# Side-chain swaps in a minibinder for RusA

The target is endodeoxyribonuclease RusA from Cereibacter, or possibly one domain of it.

Target sequence: MTVAFPCRIELPWPPKELSPNARPHRMVLAKRKREYRADCAWLAKAACGKLNAQRAELRFTFRPPDRKGRDKDNMIASIKAGIDGLADALGVDDRRFEMDFEIGEPVKNGAVIVEVTPA

Starting minibinder: QHPSASERERRRQLRALRREFQENFRELAQELREIARSGGDNSYQRARIFARAMEQLRRNFRERVREVLQ

Modelled complex:
């Protein structure tokens, strides 16, 4: 079996401190960003590995942890550290990502599904 | 006996796969040690994420080796 595209990565839902509406202590925020970036990088490396491409198309599906109303732009902002982690792992500058975002059905604890296609 | 071009290619692919796996596994083990050293509220959750990444790495390595050997 070869690596098939799109390659699917399941990211953890971002911690609440990464929400643009949150007001965490500066040190807590920095720690959560580092941790989320590292976690997303390792999940991407394990699932897809480094791409042999200079560009990538990424399709994000947010699966929230509950049915509360959520702002799509805030969810996108909450995963910025994770997107940096994807760039680290895939070996593609995040400026070369073409990203599309949609909201899917809730799932316990939440998840962010990323489908990656080199371009 | 002299290996054919396809045998040399297969050997090169297997060496690259093993090197990639060993490097990624070493890095994951180092990150897990850092999580254990630092502790914290979310260290258990993060350790589970790293364990999942290690399982995925092993599965991907086995499958890629199988594909080369076909």
């Amino acid at each position: 079996m070869t690596v098939a595209f799109p390659c699917r990565i399941e990211l953890p839902w971002p911690p609440k401190e990464l929400s643009p509406n949150a007001r965490p202590h500066r040190m807590v925020l920095a720690k959560r960003k580092r941790e989320y970036r590292a976690d997303c990088a390792w999940l991407a490396k394990a699932a897809c590995g480094k791409l042999n491409a200079q560009r990538a198309e990424l399709r994000f599906t947010f699966r929230p942890p509950d049915r509360k109303g959520r702002d799509k732009d805030n969810m996108i902002a909450s995963i910025k550290a994770g997107i940096d982690g994807l760039a680290d792992a895939l070996g593609v500058d995040d400026r070369r990502f073409e990203m599309d975002f949609e909201i899917g059905e809730p799932v316990k604890n939440g998840a962010v599904i990323v489908e990656v296609t080199p371009a | 006996q002299h290996p054919s071009a396809s045998e040399r290619e297969r050997r090169r692919q297997l060496r690259a796969l093993r090197r990639e796996f060993q490097e990624n596994f070493r890095e994951l083990a180092q990150e897990l040690r850092e999580i254990a050293r630092s502790g914290g509220d979310n260290s258990y959750q993060r350790a589970r994420i790293f364990a999942r990444a290690m399982e995925q790495l092993r599965r991907n390595f086995r499958e890629r080796v199988r594909e080369v050997l076909q």

All structures here are computed, and so is every verdict on whether a change strengthens, weakens or maintains binding; nothing is measured.

## The face of the target helix

What do p.Leu28Asp, p.Glu31Met and p.Asn60His do to the starting binder, our first template?

Prediction: The variant is expected to be a weaker binder. In the template, Leu28 and Glu31 on helix 1 rest against target Trp42, while Asn60 on helix 2 hydrogen-bonds to the backbone of target Ala46. The variant cannot be placed reliably. Putting charged aspartate against an aromatic ring may be costly, but the three effects cannot be separated.

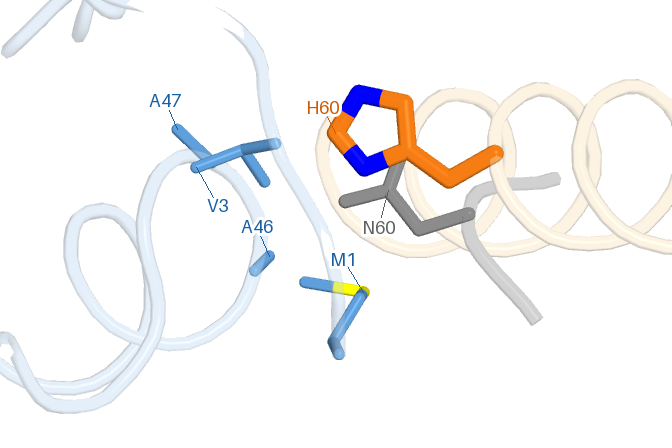
The p.Asn60His swap near target Met1, Val3, Ala46 and Ala47, with the old side chain gray, the new one orange and target residues blue. In every panel, a dashed line is a polar contact in that particular model; the description keeps to bonds found in a majority of the models.

How does the same template respond to p.Glu31Met, p.Arg46Asn and p.Ala53Trp?

Prediction: These swaps are predicted to impair binding severely, and no dependable complex emerges. Binder Arg46 on helix 2 lies against target Glu35 and forms a salt bridge with Asp39, which neutral asparagine cannot reproduce. Binder Ala53 only grazes target Trp42 and Ala46, yet tryptophan may need far more room than is available.

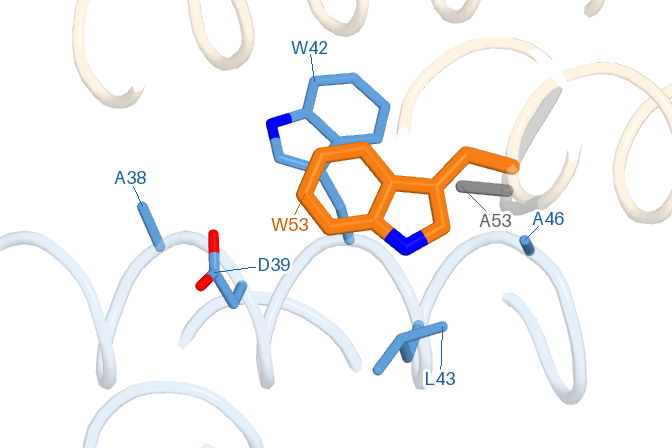
The p.Ala53Trp swap, overlaid on the template's pose, near target Trp42, Leu43 and Ala46.

What follows from p.Arg46Trp with p.Asn60Val?

Prediction: Affinity is expected to fall sharply, with the binder's position left uncertain. Tryptophan brings no positive charge to target Asp39, and valine's side chain cannot hydrogen-bond to the backbone of target Ala46. Either loss could matter.

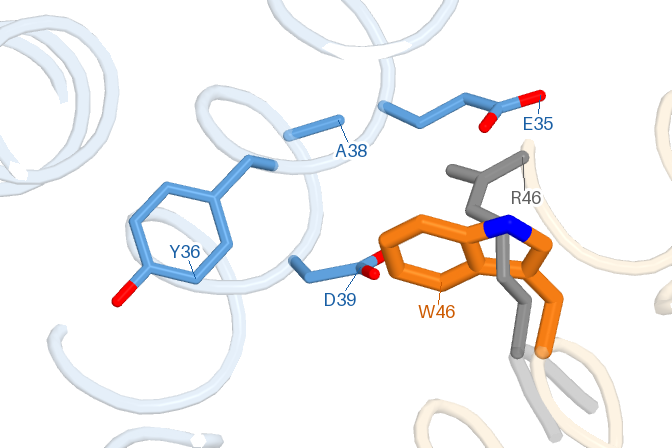
The p.Arg46Trp swap, overlaid on the template's pose, near target Glu35 and Asp39.

## Helix 2 and the loop before it

What happens with p.Asn42Thr and p.Phe50Met?

Prediction: The pair is predicted to improve binding greatly, and this variant becomes the template. At the start of helix 2, Thr42 retains asparagine's hydrogen bond to target Glu35 and adds packing against Arg32. Met50 touches target Asp39 and Trp42, as phenylalanine did. Threonine's methyl group or methionine's flexibility may give a closer fit, but neither swap is tested alone.

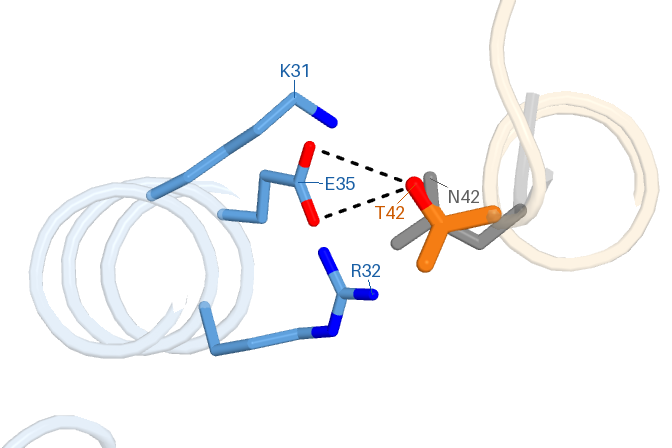
The p.Asn42Thr swap beside target Lys31, Arg32 and Glu35.

How do p.Asp41Gln and p.Ile49Phe compare with this template?

Prediction: Affinity is expected to stay about the same, so the template is kept. Gln41, in the binder's loop, gives up aspartate's salt bridge to target Arg32. Phe49 keeps isoleucine's contacts with target Pro12 and Leu43, leaves Asp39, and reaches Glu10 and Leu11.

Elsewhere, binder Arg46 gains a salt bridge to target Glu35, and Met50 meets Leu43. However, binder Glu27 loses its salt bridge to Lys45, Arg52 loses its hydrogen bond to the Glu10 backbone, and Glu31 approaches the like-charged Asp39. Gains and losses seem to cancel.

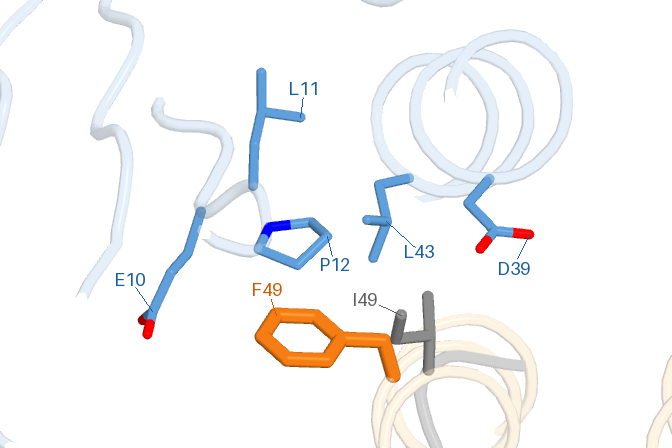
The p.Ile49Phe swap among target Glu10, Leu11, Pro12, Asp39 and Leu43.

What is the effect of p.Leu28Ile, p.Arg46Tyr and p.Gln56Glu?

Prediction: A much weaker binder is expected, without a trustworthy docking arrangement. Tyrosine removes the charge facing target Asp39. Glutamate introduces a charge where binder Gln56 lies on target Ala46 and Ala47, and isoleucine reshapes the contact with target Trp42. Any of these could contribute.

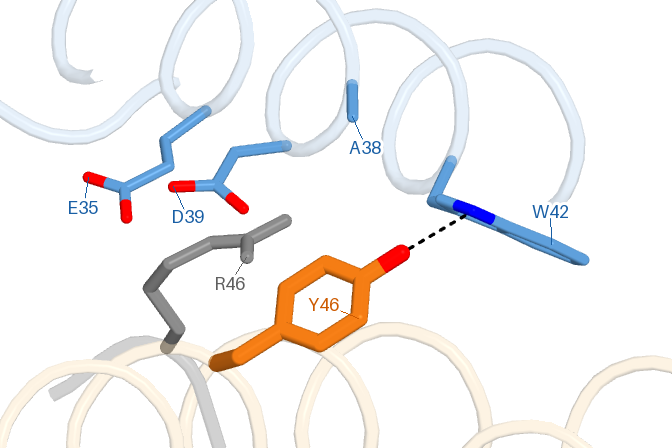
The p.Arg46Tyr swap near target Glu35, Asp39 and Trp42.

## Contacts along both binder helices

What about p.Glu27Phe together with p.Arg46Lys?

Prediction: This combination is predicted to impair binding heavily, leaving no well-defined complex. Binder Glu27 touches target Trp42 and pairs with Lys45, a salt bridge phenylalanine cannot make. Lysine preserves the charge at binder position 46, but is shorter than arginine and lacks its flat guanidinium group for gripping a carboxylate.

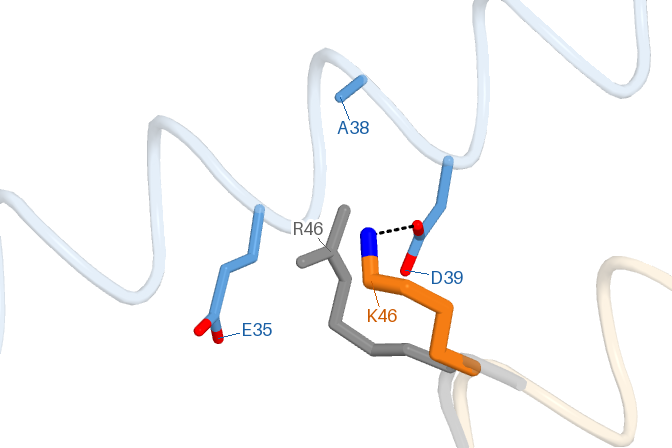
The p.Arg46Lys swap facing target Glu35, Ala38 and Asp39.

Where do p.Leu28Met and p.Gln56Val lead?

Prediction: They are expected to enhance affinity, and the variant takes over as the template. Met28 keeps leucine's contact with target Trp42 and extends to Ala46. Val56 covers target Ala46 and Ala47, as glutamine did, with a nonpolar side chain that plausibly suits their methyl groups better. Binder Glu31 now packs against target Trp42 and Ala53 against Leu43, while Met50 leaves Asp39. The benefit belongs to the pair.

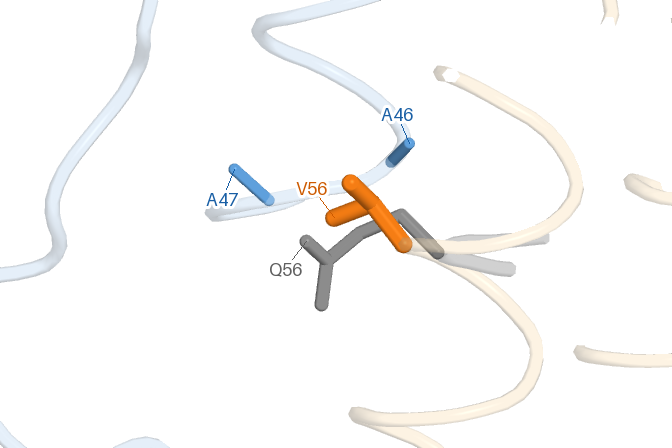
The p.Gln56Val swap against target Ala46 and Ala47.

How does the template take p.Glu27Ser, p.Arg46Lys and p.Met50Lys?

Prediction: A large drop in affinity is expected, and the binder finds no convincing placement. Serine cannot form the salt bridge to target Lys45, and lysine again replaces the arginine at target Asp39. Lys50 also brings a charge to where methionine lies against target Trp42, possibly making that spot harder to bury.

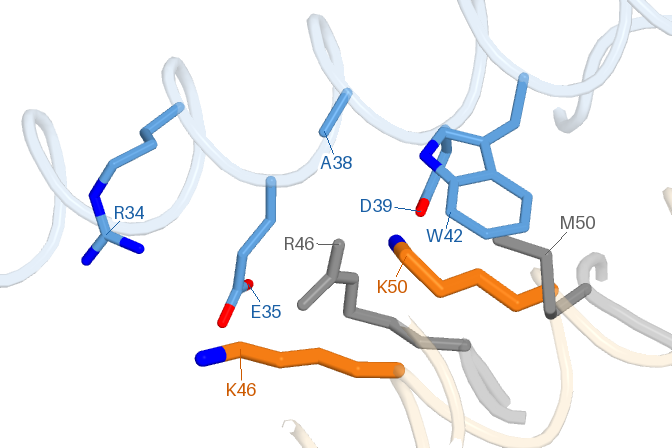
The p.Arg46Lys and p.Met50Lys swaps near target Glu35, Asp39 and Trp42.

What results from p.Thr42Lys and p.Leu57Pro?

Prediction: Binding is predicted to be badly impaired, with no reliable model of the complex. In the template, Thr42 hydrogen-bonds to target Lys31 and Glu35 and leans on Arg32, so lysine there may be repelled by two basic neighbors. Binder Leu57 contacts target Ala46 from within helix 2, which proline is likely to distort.

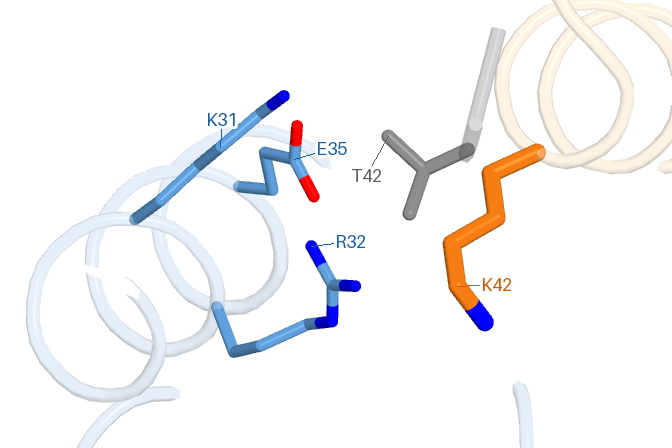
The p.Thr42Lys swap beside target Lys31, Arg32 and Glu35.

How do p.Asp41Glu and p.Arg46Leu fare?

Prediction: The variant is expected to be a far weaker binder, and its orientation is unresolved. Binder Asp41 forms salt bridges with target Lys31 and Arg32; glutamate keeps the charge but changes the reach. Leucine offers no charge to target Asp39. Since glutamine at position 41 is tolerated in another variant, losing Arg46 seems the likelier cause.

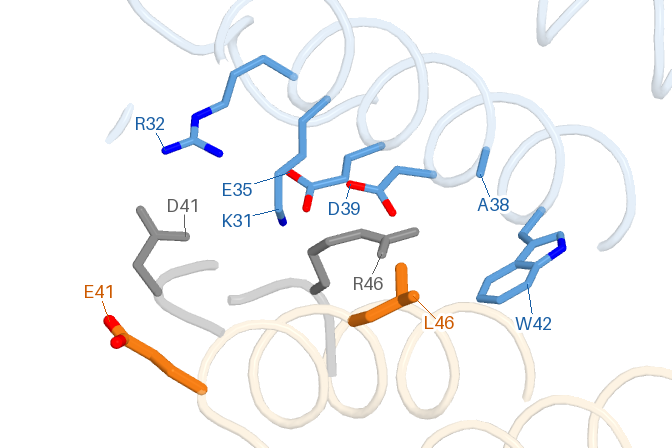
The p.Arg46Leu and p.Asp41Glu swaps near target Lys31, Arg32, Glu35 and Asp39.

## The target's N terminus and the helix face beside it

What comes of p.Leu17Glu, p.Asn60Thr and p.Arg64Ile?

Prediction: Together they are predicted to improve binding, making this variant the template. On helix 1, Glu17 keeps leucine's contact with target Met1 and adds hydrogen bonds to the side chain and backbone of Thr2. Thr60 retains the hydrogen bond to the target's Ala46 backbone, gives up the one to Ala47, and touches Met1. Ile64 adds target Thr2 to arginine's contacts with Met1 and Val3.

Binder Glu20 also gains packing and a backbone hydrogen bond with target Met1, and Arg52 meets Leu43. A better-held N terminus could explain the gain, though no single swap can be credited.

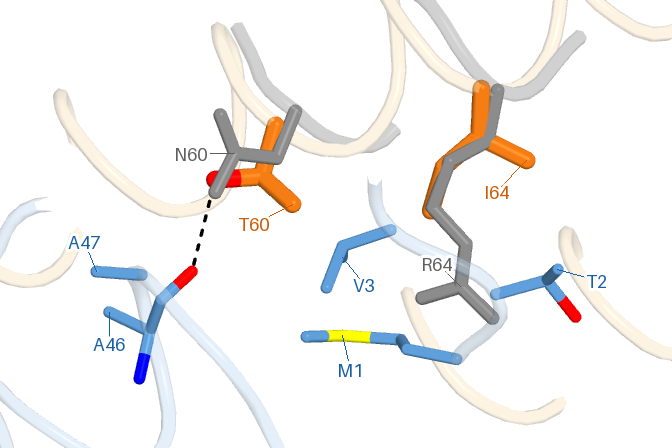
The p.Arg64Ile and p.Asn60Thr swaps near target Met1, Thr2, Val3, Ala46 and Ala47.

What do p.Val56Ala and p.Leu57Ile change?

Prediction: They are expected to reduce affinity greatly. Where valine covers target Ala46 and Ala47, alanine only brushes Ala46. Ile57 still touches target Ala46, as leucine does. Farther away, binder Asp41 and Thr42 both lose target Lys31, and Arg52 loses Leu43. Thinner packing may let helix 2 shift, although isoleucine's different shape could contribute too.

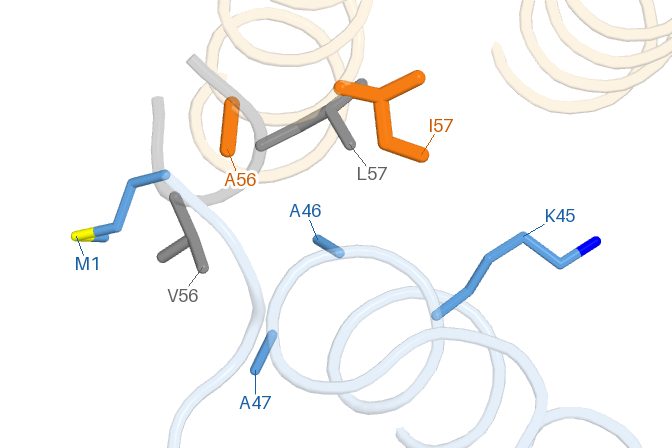
The p.Leu57Ile and p.Val56Ala swaps near target Lys45, Ala46 and Ala47.

What is the outcome of p.Glu27Asp with p.Glu31Arg?

Prediction: Binding is predicted to be essentially unchanged, and the template stays. The shorter Asp27 loses the salt bridge to target Lys45 and scarcely reaches Trp42. Arg31 lies against target Trp42 as glutamate does, suggesting that its long stem matters more than its charge. The Lys45 bridge appears dispensable, unless Arg31 compensates for it.

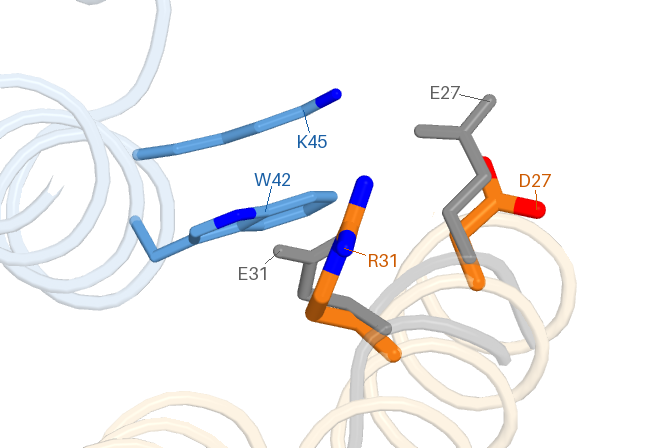
The p.Glu27Asp and p.Glu31Arg swaps beside target Trp42 and Lys45.

How do p.Glu20Val and p.Ala53Val affect the template?

Prediction: A far weaker binder is expected, with no credible bound arrangement. Valine cannot make Glu20's hydrogen bond to the backbone of target Met1. Binder Ala53 already sits against target Trp42 and Leu43, so a branched side chain may crowd them, as tryptophan may in the earlier variant.

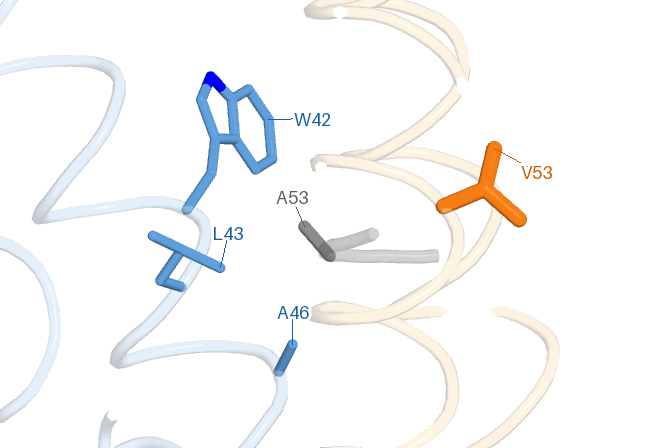
The p.Ala53Val swap, overlaid on the template's pose, near target Trp42, Leu43 and Ala46.

What happens with p.Glu31Asp and p.Arg46Lys?

Prediction: These swaps are predicted to impair binding strongly, and the complex cannot be modelled with confidence. Both preserve charge but shorten a side chain. Asp31 may fall short of target Trp42, and Lys46 may pair less well with target Asp39.

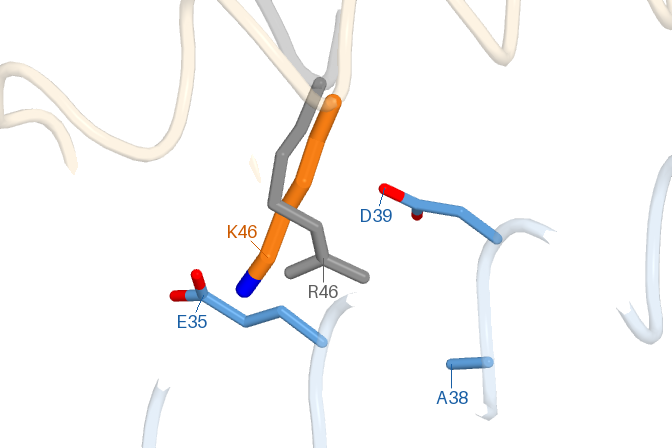
The p.Arg46Lys swap, overlaid on the template's pose, near target Glu35, Ala38 and Asp39.

## What the target asks of a binder

The best design carries p.Leu17Glu, p.Leu28Met, p.Asn42Thr, p.Phe50Met, p.Gln56Val, p.Asn60Thr and p.Arg64Ile. Its interface is modelled confidently, and it is predicted to bind far better than the starting design.

Best design: QHPSASERERRRQLRAERREFQENFREMAQELREIARSGGDTSYQRARIMARAMEVLRRTFREIVREVLQ

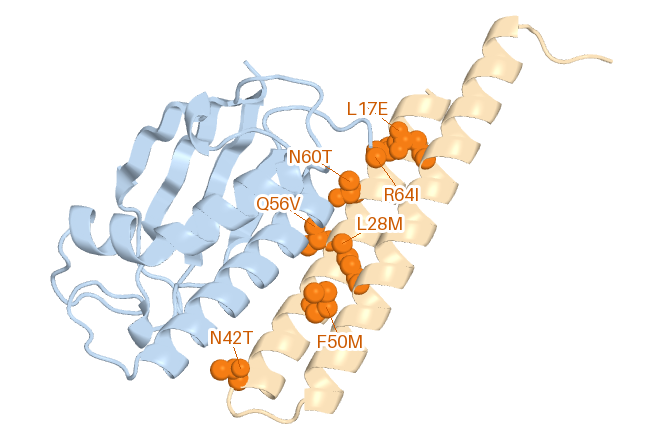
The whole final complex, with the target pale blue, the binder pale orange and side chains that differ from the start as orange spheres.

The predictions favor nonpolar cover over target Trp42, Leu43, Ala46 and Ala47, supplied by binder Met28, Ile49, Met50, Val56 and Leu57, with a small alanine at 53 and a long side chain at 31. At the target's N terminus, they favor the hydrogen bonds of binder Glu17 and Glu20 alongside the packing of Thr60 and Ile64. Binder Thr42 suits target Lys31, Arg32 and Glu35, while positions 27 and 41 appear more forgiving.

The most consistent preference is for binder Arg46 opposite target Glu35 and Asp39. Every variant replacing it, even with lysine, is predicted to bind far more weakly, although each carries other swaps too. With the same caveat, the predictions argue against bulk at binder position 53, too small a side chain at 56, proline within helix 2, lysine at 42, and new charges at 28, 50 or 56.